# Reading a minibinder interface, side chain by side chain

A tyrosine on one strand of the target sits beneath the binder's opening loop, touching both side chains and backbone. It belongs to a LamG-like jellyroll fold domain-containing protein from Aliivibrio, and the binder is a 73-residue miniprotein with two helices.

Target sequence: MDVSDNDGYAISGIAPEGSEFSMMYWVKTDAITLQLSGSSDSSTYGRSYLGVSRYGREYMHYGGGYSKSSSEPKPIKVGEWSHLGMTHNAEGSQVYINGELMFSRNYDNKYKRSGLALWIGALNKQYLATDLFSGQITDVQVWNRGLTQKEVRQYMAEMPNGTELDLQAAYDFNRWRGDWVYNKVSGQYDLKLVNGAYLKKR

Starting binder: HEYIEYDLNYDDNLPETKAYYAQVKAYNDQLAELRKRKGDPAARAQMKAIRKARRTLEDDFARDYNRKYKGYR

In silico complex, binder last:
Amino acid sequence: MDVSDNDGYAISGIAPEGSEFSMMYWVKTDAITLQLSGSSDSSTYGRSYLGVSRYGREYMHYGGGYSKSSSEPKPIKVGEWSHLGMTHNAEGSQVYINGELMFSRNYDNKYKRSGLALWIGALNKQYLATDLFSGQITDVQVWNRGLTQKEVRQYMAEMPNGTELDLQAAYDFNRWRGDWVYNKVSGQYDLKLVNGAYLKKR
Amino acid sequence: HEYIEYDLNYDDNLPETKAYYAQVKAYNDQLAELRKRKGDPAARAQMKAIRKARRTLEDDFARDYNRKYKGYR
């Protein structure tokens, strides 16, 4: 998905439901600035997002826990593909960049189900698009469980086939009709492209 | 150096937060209208300027809010 106009994004229809969650995607960013995918209401606990920080690191929030590090290493570079992954379960949250553990913290998860769908390439702030990406995004995955590091690396290297347990969505952007990208998980959560987000032929 | 990752948990009831989201929406609405003409180089130039203004607004509000309400410098 190309969002280089800094105006396009996609609507997943997935609202995170509880304490177990993973989201992952590849991004080729045009800038090292705050850029988010996910959703947020006005409460601390109604937040689920992952993106690029101003420091070439992650920015992540889930259920009142967050990561916004400025420490080395800073692996995200303009014009380079980086894999971003977040996982959450009863043992806390982790963030992975290119399959490497960048953040791990056990914290009290008070996730409040907001009912706001995750947007890809923008933050869904109560249906207002904010913190939009400029660049390219592909191989998006959403899981209703906390993946292990081994699983993050496995599904970074090769997308799931769509039949995996607790997989909610996998978007490789290879199948679409009009503005709809088909989910590899059959019969649910097809992705809607909006505002001039478009698909590049491979 | 001076980049601090700000808390984005704004109080939506503050007049300045409401004004902030209204301006973000106004930029998004302007981009939506220009997108109908994105084949026009003048429209693309205006879109680029609006995207830059939106990013500046988002960065400035995040900084100013955190300095005022979160004890950041």
């Amino acid at each position: 998905m190309d969002v280089s106009d800094n105006d396009g994004y996609a609507i997943s229809g997935i609202a995170p439901e509880g304490s177990e969650f993973s989201m992952m995607y590849w991004v080729k960013t045009d800038a090292i600035t705050l850029q988010l995918s996910g959703s947020s209401d006005s409460s601390t606990y109604g937040r689920s997002y992952l993106g690029v920080s101003r420091y070439g690191r992650e920015y992540m929030h889930y259920g009142g826990g967050y990561s916004k590090s400025s420490s080395e290493p800073k692996p995200i570079k303009v014009g380079e593909w980086s894999h971003l992954g977040m996982t959450h379960n009863a043992e806390g949250s982790q963030v992975y960049i290119n399959g490497e553990l960048m953040f791990s913290r056990n914290y009290d998860n008070k996730y409040k189900r907001s009912g706001l769908a995750l947007w890809i390439g923008a933050l869904n702030k109560q249906y207002l698009a904010t913190d939009l990406f400029s660049g390219q995004i592909t191989d998006v995955q959403v899981w209703n469980r906390g993946l292990t590091q081994k699983e993050v690396r496995q599904y970074m290297a090769e997308m799931p086939n769509g039949t995996e347990l607790d997989l909610q969505a996998a978007y490789d952007f290879n199948r679409w009709r009009g503005d709809w990208v088909y989910n590899k998980v059959s019969g649910q959560y097809d992705l809607k492209l909006v505002n001039g987000a478009y698909l590049k032929k491979r | 150096h001076e980049y601090i990752e700000y808390d984005l948990n704004y109080d939506d009831n503050l007049p300045e937060t409401k004004a902030y989201y209204a301006q973000v929406k106004a930029y998004n609405d302007q981009l939506a209208e220009l997108r109908k003409r994105k084949g026009d180089p003048a429209a693309r130039a205006q879109m680029k300027a609006i995207r830059k203004a939106r990013r500046t607004l988002e960065d400035d509000f995040a900084r100013d809010y955190n300095r005022k309400y979160k004890g950041y410098r």

Structures and binding verdicts alike are computed, not measured. Each trial mutates the working design, the best binder so far.

## 1. What does R54G do on helix 2?

The binder's Arg54 hydrogen-bonds to the backbone of target Asn6 and rests against target Leu132.

Prediction: A large loss. No reliable binding pose emerges. Glycine removes the side chain and tends to loosen helices, and either could contribute.

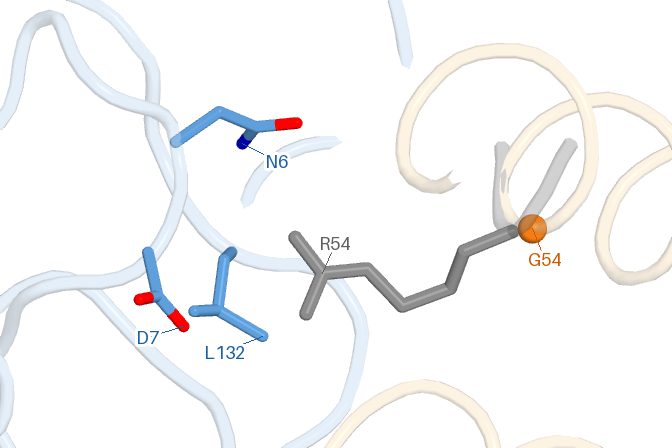
R54G overlaid on the earlier pose near target Asn6, Asp7 and Leu132, with the old side chain gray, the new orange and target residues blue. Here and below, any dashes link polar atoms that lie close in one sampled model; the text follows the consensus of the predictions, so the two can differ.

## 2. How does E5D affect the opening loop?

The binder's Glu5 forms a salt bridge and hydrogen bond with the target's Arg54, and touches target Ser53, Tyr55, Tyr59 and Lys68.

Prediction: The variant is superior by the score and becomes the working design. Asp5 keeps the arginine bonds and tyrosine contacts, though binder Ile4 loses a backbone hydrogen bond to target Tyr55. The shorter acid may fit more comfortably.

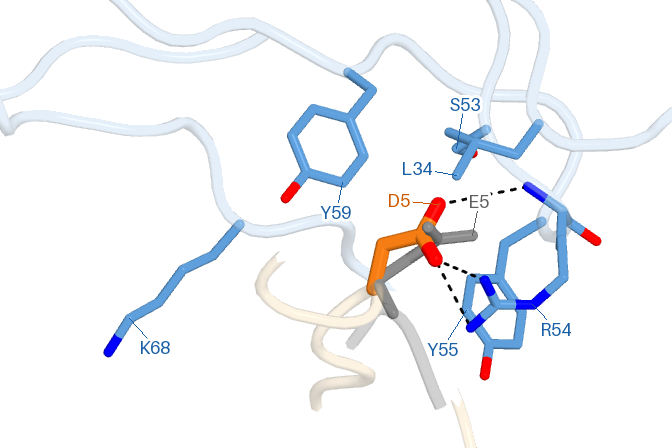
E5D beside target Arg54, Tyr55, Tyr59 and Lys68.

## 3. What happens with D5P?

Proline replaces the binder aspartate that pairs with target Arg54 and lies against both tyrosines.

Prediction: The mutation is predicted to diminish binding. Pro5 touches target Tyr55, Tyr59, Lys68 and Ser69, but the bonds to the arginine vanish. Packing apparently cannot replace them.

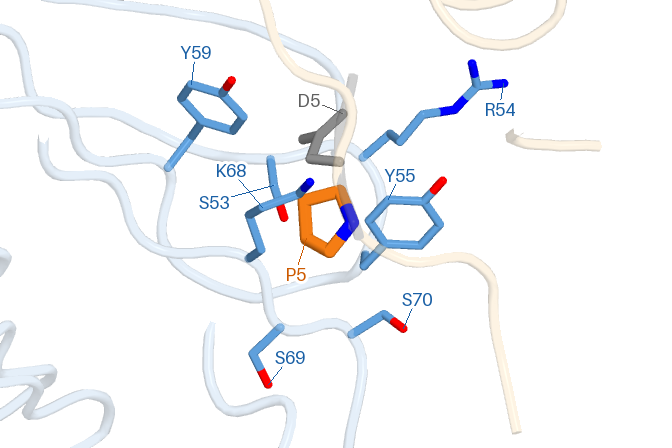
D5P among target Arg54, Tyr55, Tyr59, Lys68 and Ser69.

## 4. How does R54I fare?

Isoleucine puts a branched hydrocarbon where the binder's Arg54 meets target Asn6 and Leu132.

Prediction: The variant is far inferior by the score. Ile54 finds no lasting contact, and binder Asn28 and Arg55 lose contacts with target Ala129 and Thr33, respectively. Arginine's reach and polar tip seem to matter.

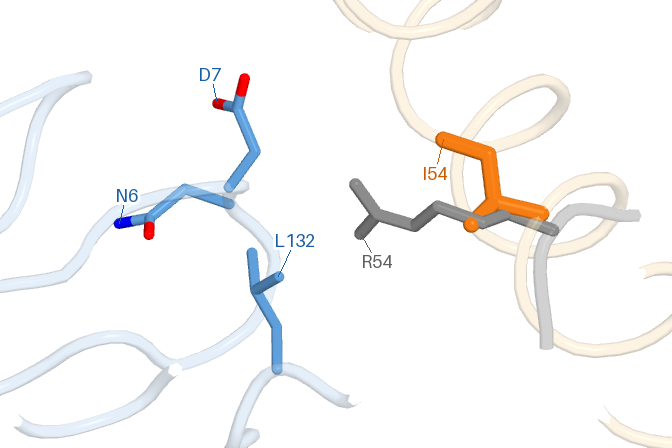
R54I near target Asn6, Asp7 and Leu132.

## 5. What follows from R35D + R54F?

On helix 1, the binder's Arg35 forms a salt bridge with target Asp7 and hydrogen-bonds to Asn195. Its Arg54 contacts target Asn6 and Leu132.

Prediction: A large loss, with no dependable pose. Asp35 could repel target Asp7, and phenylalanine lacks arginine's hydrogen-bond donors, but the effects cannot be separated.

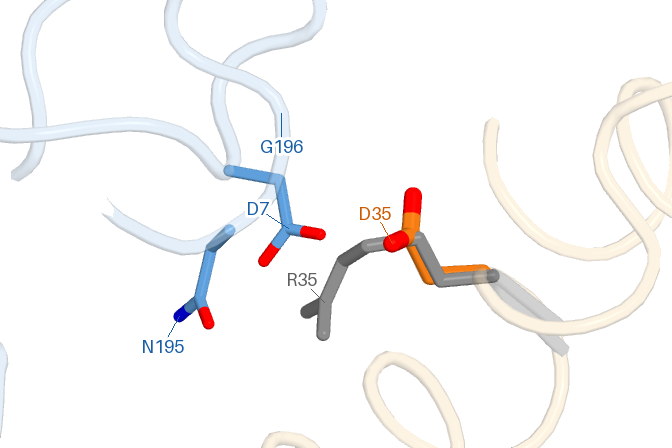
R35D overlaid on the earlier pose near target Asp7 and Asn195.

## 6. What does I4D + A62R change?

The binder's Ile4 leans on target Lys68, while Ala62, on helix 2, has no regular partner.

Prediction: The pair is predicted to boost binding greatly, and this becomes the working design. Asp4 stays against Lys68 and hydrogen-bonds to the backbone of target Ser70. Arg62 reaches target Leu34 and forms a salt bridge with Asp131, possibly easing that acid's proximity to binder Glu58.

Binder Asp5 and Tyr72 also gain hydrogen bonds to Lys68, and binder Leu8 meets target Tyr49. Neither mutation can be credited alone.

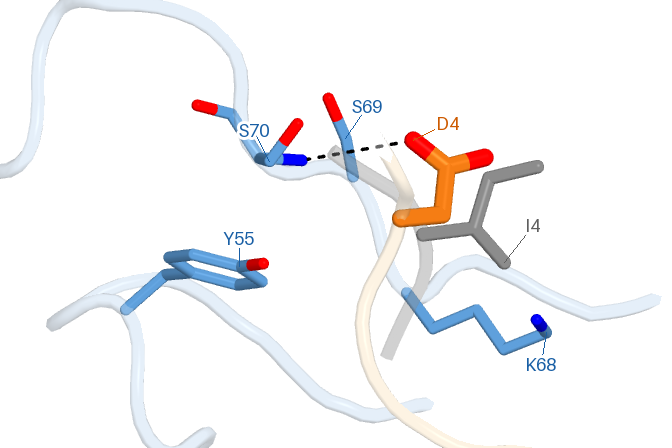
I4D beside target Tyr55, Lys68, Ser69 and Ser70.

## 7. How does R35K + R54Q compare?

Both binder arginines now form salt bridges with target Asp7. Arg35 also contacts target Asn195, and Arg54 contacts Asn6 and Leu132.

Prediction: This variant is predicted to bind more weakly. Lys35 pairs with target Asp179 instead, and Gln54 hydrogen-bonds to the backbone of target Ala129. Leaving Asp7 without either partner is a plausible cause.

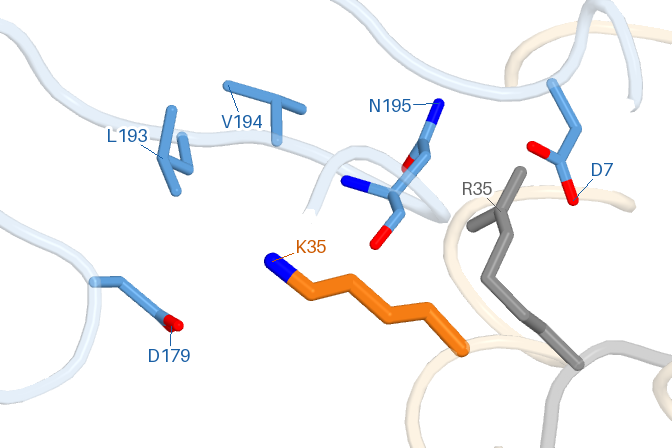
R35K near target Asp7, Asp179, Val194 and Asn195.

## 8. What comes of D5P + R35M?

The binder's Asp5 bonds to target Arg54 and, through its backbone, Lys68. Its Arg35 holds target Asp7 and Asn195.

Prediction: The pair is predicted to diminish binding sharply. Pro5 makes no consistent contact, Met35 touches target Asn6, and binder Asp12 loses its salt bridge to target Lys125. Removing charge pairs at separate sites may let the whole binder shift.

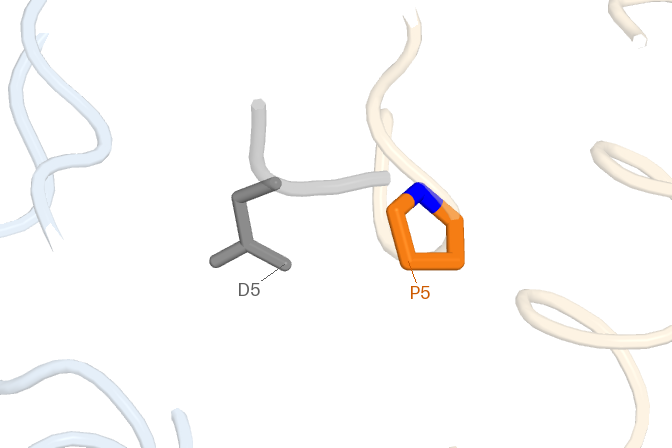
D5P, with the old binder overlaid on the new pose and no target residue close enough to draw.

## 9. What does R54I do in this background?

The working design now carries Asp4 and Arg62, and its Arg54 contacts target Asn6, Asp7 and Leu132.

Prediction: A loss, though smaller than in trial 4. Ile54 again lacks a stable partner, and binder Lys25 and Asn28 let go of target Leu128 and Ala129. The added contacts elsewhere may cushion the change.

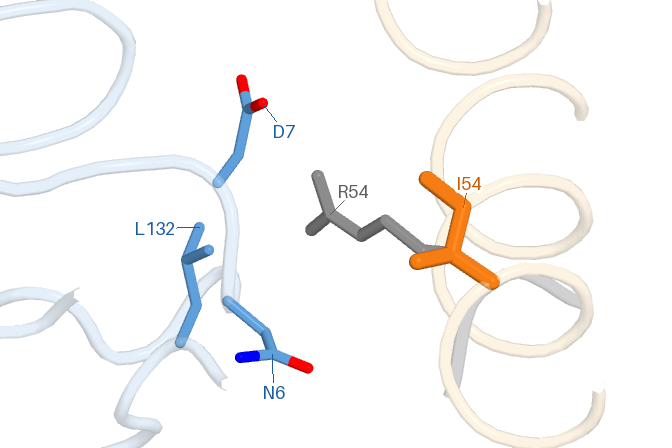
R54I alongside target Asn6, Asp7 and Leu132.

## 10. Where does Y6D lead?

The binder's Tyr6 rests on target Arg54, and its backbone hydrogen-bonds to target Tyr59.

Prediction: The variant is inferior by the score. Asp6 keeps those contacts and adds a salt bridge to the arginine, but binder Asp5 stops packing against target Arg54, Tyr55 and Tyr59. The new charge pair may come at its neighbor's expense.

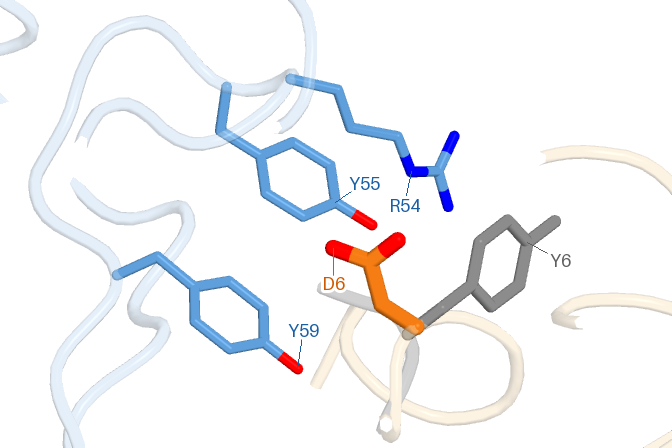
Y6D beside target Arg54, Tyr55 and Tyr59.

## 11. What is the effect of Y21R + R35Q?

Both positions lie on the binder's first helix. Tyr21 lies against target Lys125 and Leu128, while Arg35 bonds to target Asp7 and Asn195.

Prediction: The variant is predicted to bind far more weakly, and its placement is uncertain. Arg21 might repel Lys125, and neutral Gln35 cannot form a salt bridge. Either or both could be responsible.

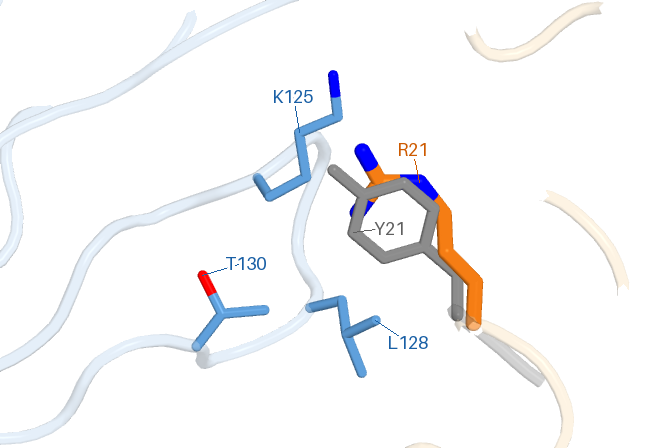
Y21R overlaid on the earlier pose near target Lys125, Leu128 and Thr130.

## 12. How does D4I + D5E fare?

This pair restores the binder's original loop while keeping Arg62. Asp4 contacts target Lys68 and Ser70, and Asp5 sits among target Arg54, Tyr55, Tyr59 and Lys68.

Prediction: A loss. Glu5 retains most contacts, but Ile4 only grazes the target and lacks the Ser70 hydrogen bond. The aspartates together appear to help, though their individual shares remain unresolved.

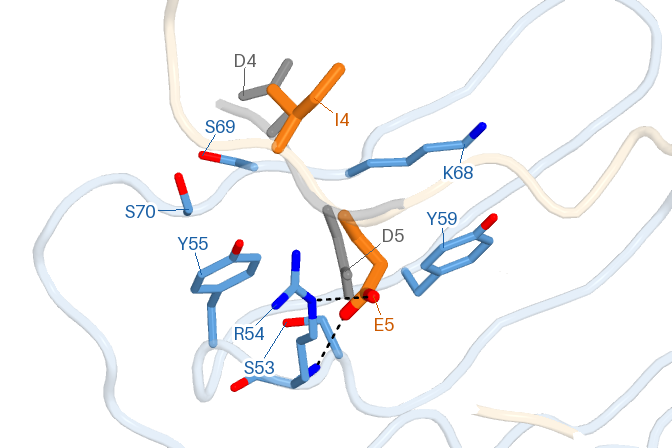
D4I + D5E among target Arg54, Tyr55, Tyr59, Lys68 and Ser70.

## 13. What happens with E2K?

This reverses the charge of the binder's Glu2, which just brushes target Ser70.

Prediction: Essentially no change, so the working design stays. Lys2 has no persistent contact, and binder Asp5 loses a backbone hydrogen bond to target Lys68. Position 2 is probably too peripheral for its charge to matter much.

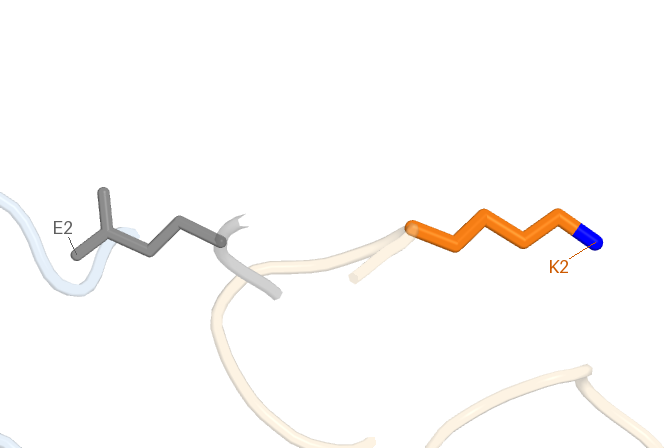
E2K, with the old binder overlaid on the new pose and no target residue within drawing range.

## 14. How does K25R compare?

The binder's Lys25, on helix 1, lies against target Leu128.

Prediction: The designs are about level by the score, and Lys25 stays. Arg25 makes the same contact, likely because both side chains offer a long hydrocarbon stem.

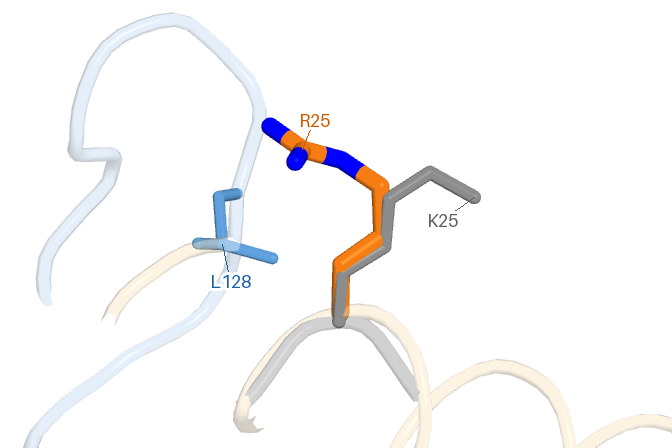
K25R next to target Leu128.

## 15. What does D5F bring?

An aromatic ring replaces the binder's Asp5, which bonds to target Arg54 and Lys68 beside Tyr55 and Tyr59.

Prediction: The mutation is predicted to diminish binding. Phe5 only skims target Lys68, and binder Leu8 and Tyr72 lose hydrogen bonds, although Asp4 takes over the salt bridge to target Arg54. Despite its tyrosines, this spot seems to prefer a small acid.

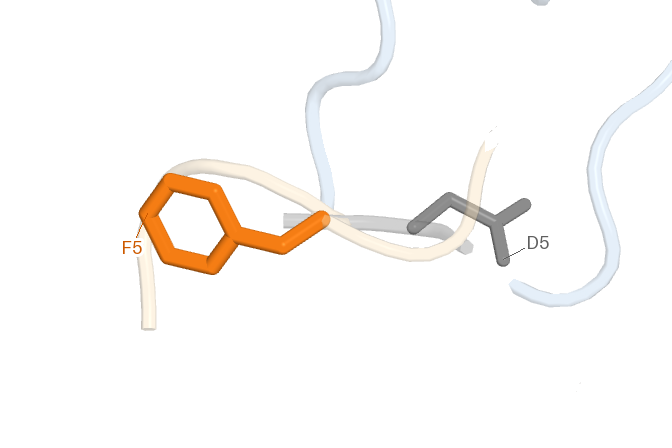
D5F, with the old binder overlaid on the new pose and no target residue near enough to show.

## 16. What follows from R55N?

On helix 2, the binder's Arg55 touches target Thr33 and hydrogen-bonds to Asn6 and the backbones of Leu34 and Leu132.

Prediction: Binding is predicted to stay about the same, and Arg55 is retained. Asn55 keeps only the bond to target Asn6. The contacts do not explain why losing the rest costs so little.

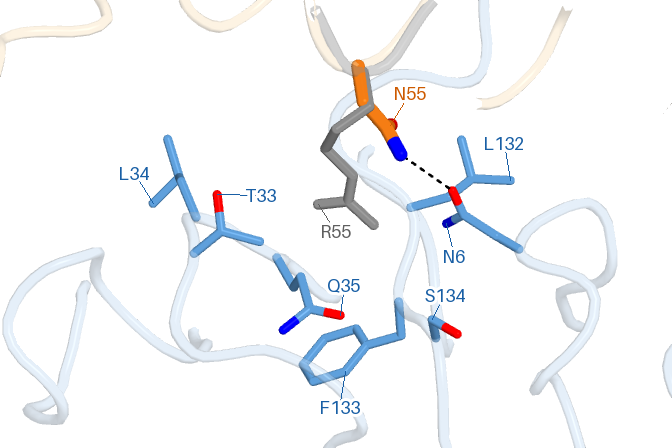
R55N near target Asn6, Thr33, Leu34 and Leu132.

## What the target wants

The best design comes from trial 6 and carries I4D + E5D + A62R. It is far superior to the start by the score, with a confidently predicted interface.

Final binder: HEYDDYDLNYDDNLPETKAYYAQVKAYNDQLAELRKRKGDPAARAQMKAIRKARRTLEDDFRRDYNRKYKGYR

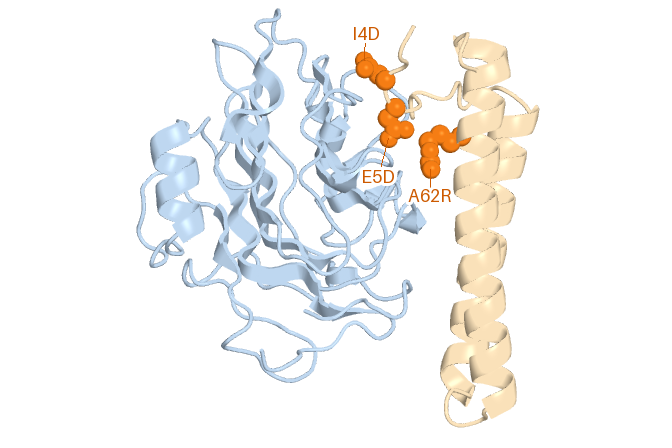
The final complex, with the target pale blue, the binder pale orange and side chains that differ from the start as orange spheres.

In the binder's opening loop, the predictions favor a short acid at position 5, facing target Arg54, and tyrosine over aspartate at 6. Asp4, by target Lys68 and Ser70, and Arg62, by target Asp131, are favored as a pair.

On the helices, they favor arginine at binder position 54, reaching target Asn6, Asp7 and Leu132. Arg35 and Tyr21 look worth keeping, although neither is mutated alone. Binder positions 2, 25 and 55 tolerate the substitutions tried.

The predictions argue against proline or phenylalanine at binder position 5, against glycine or isoleucine at 54, and against adding a salt bridge that unsettles the packing next door.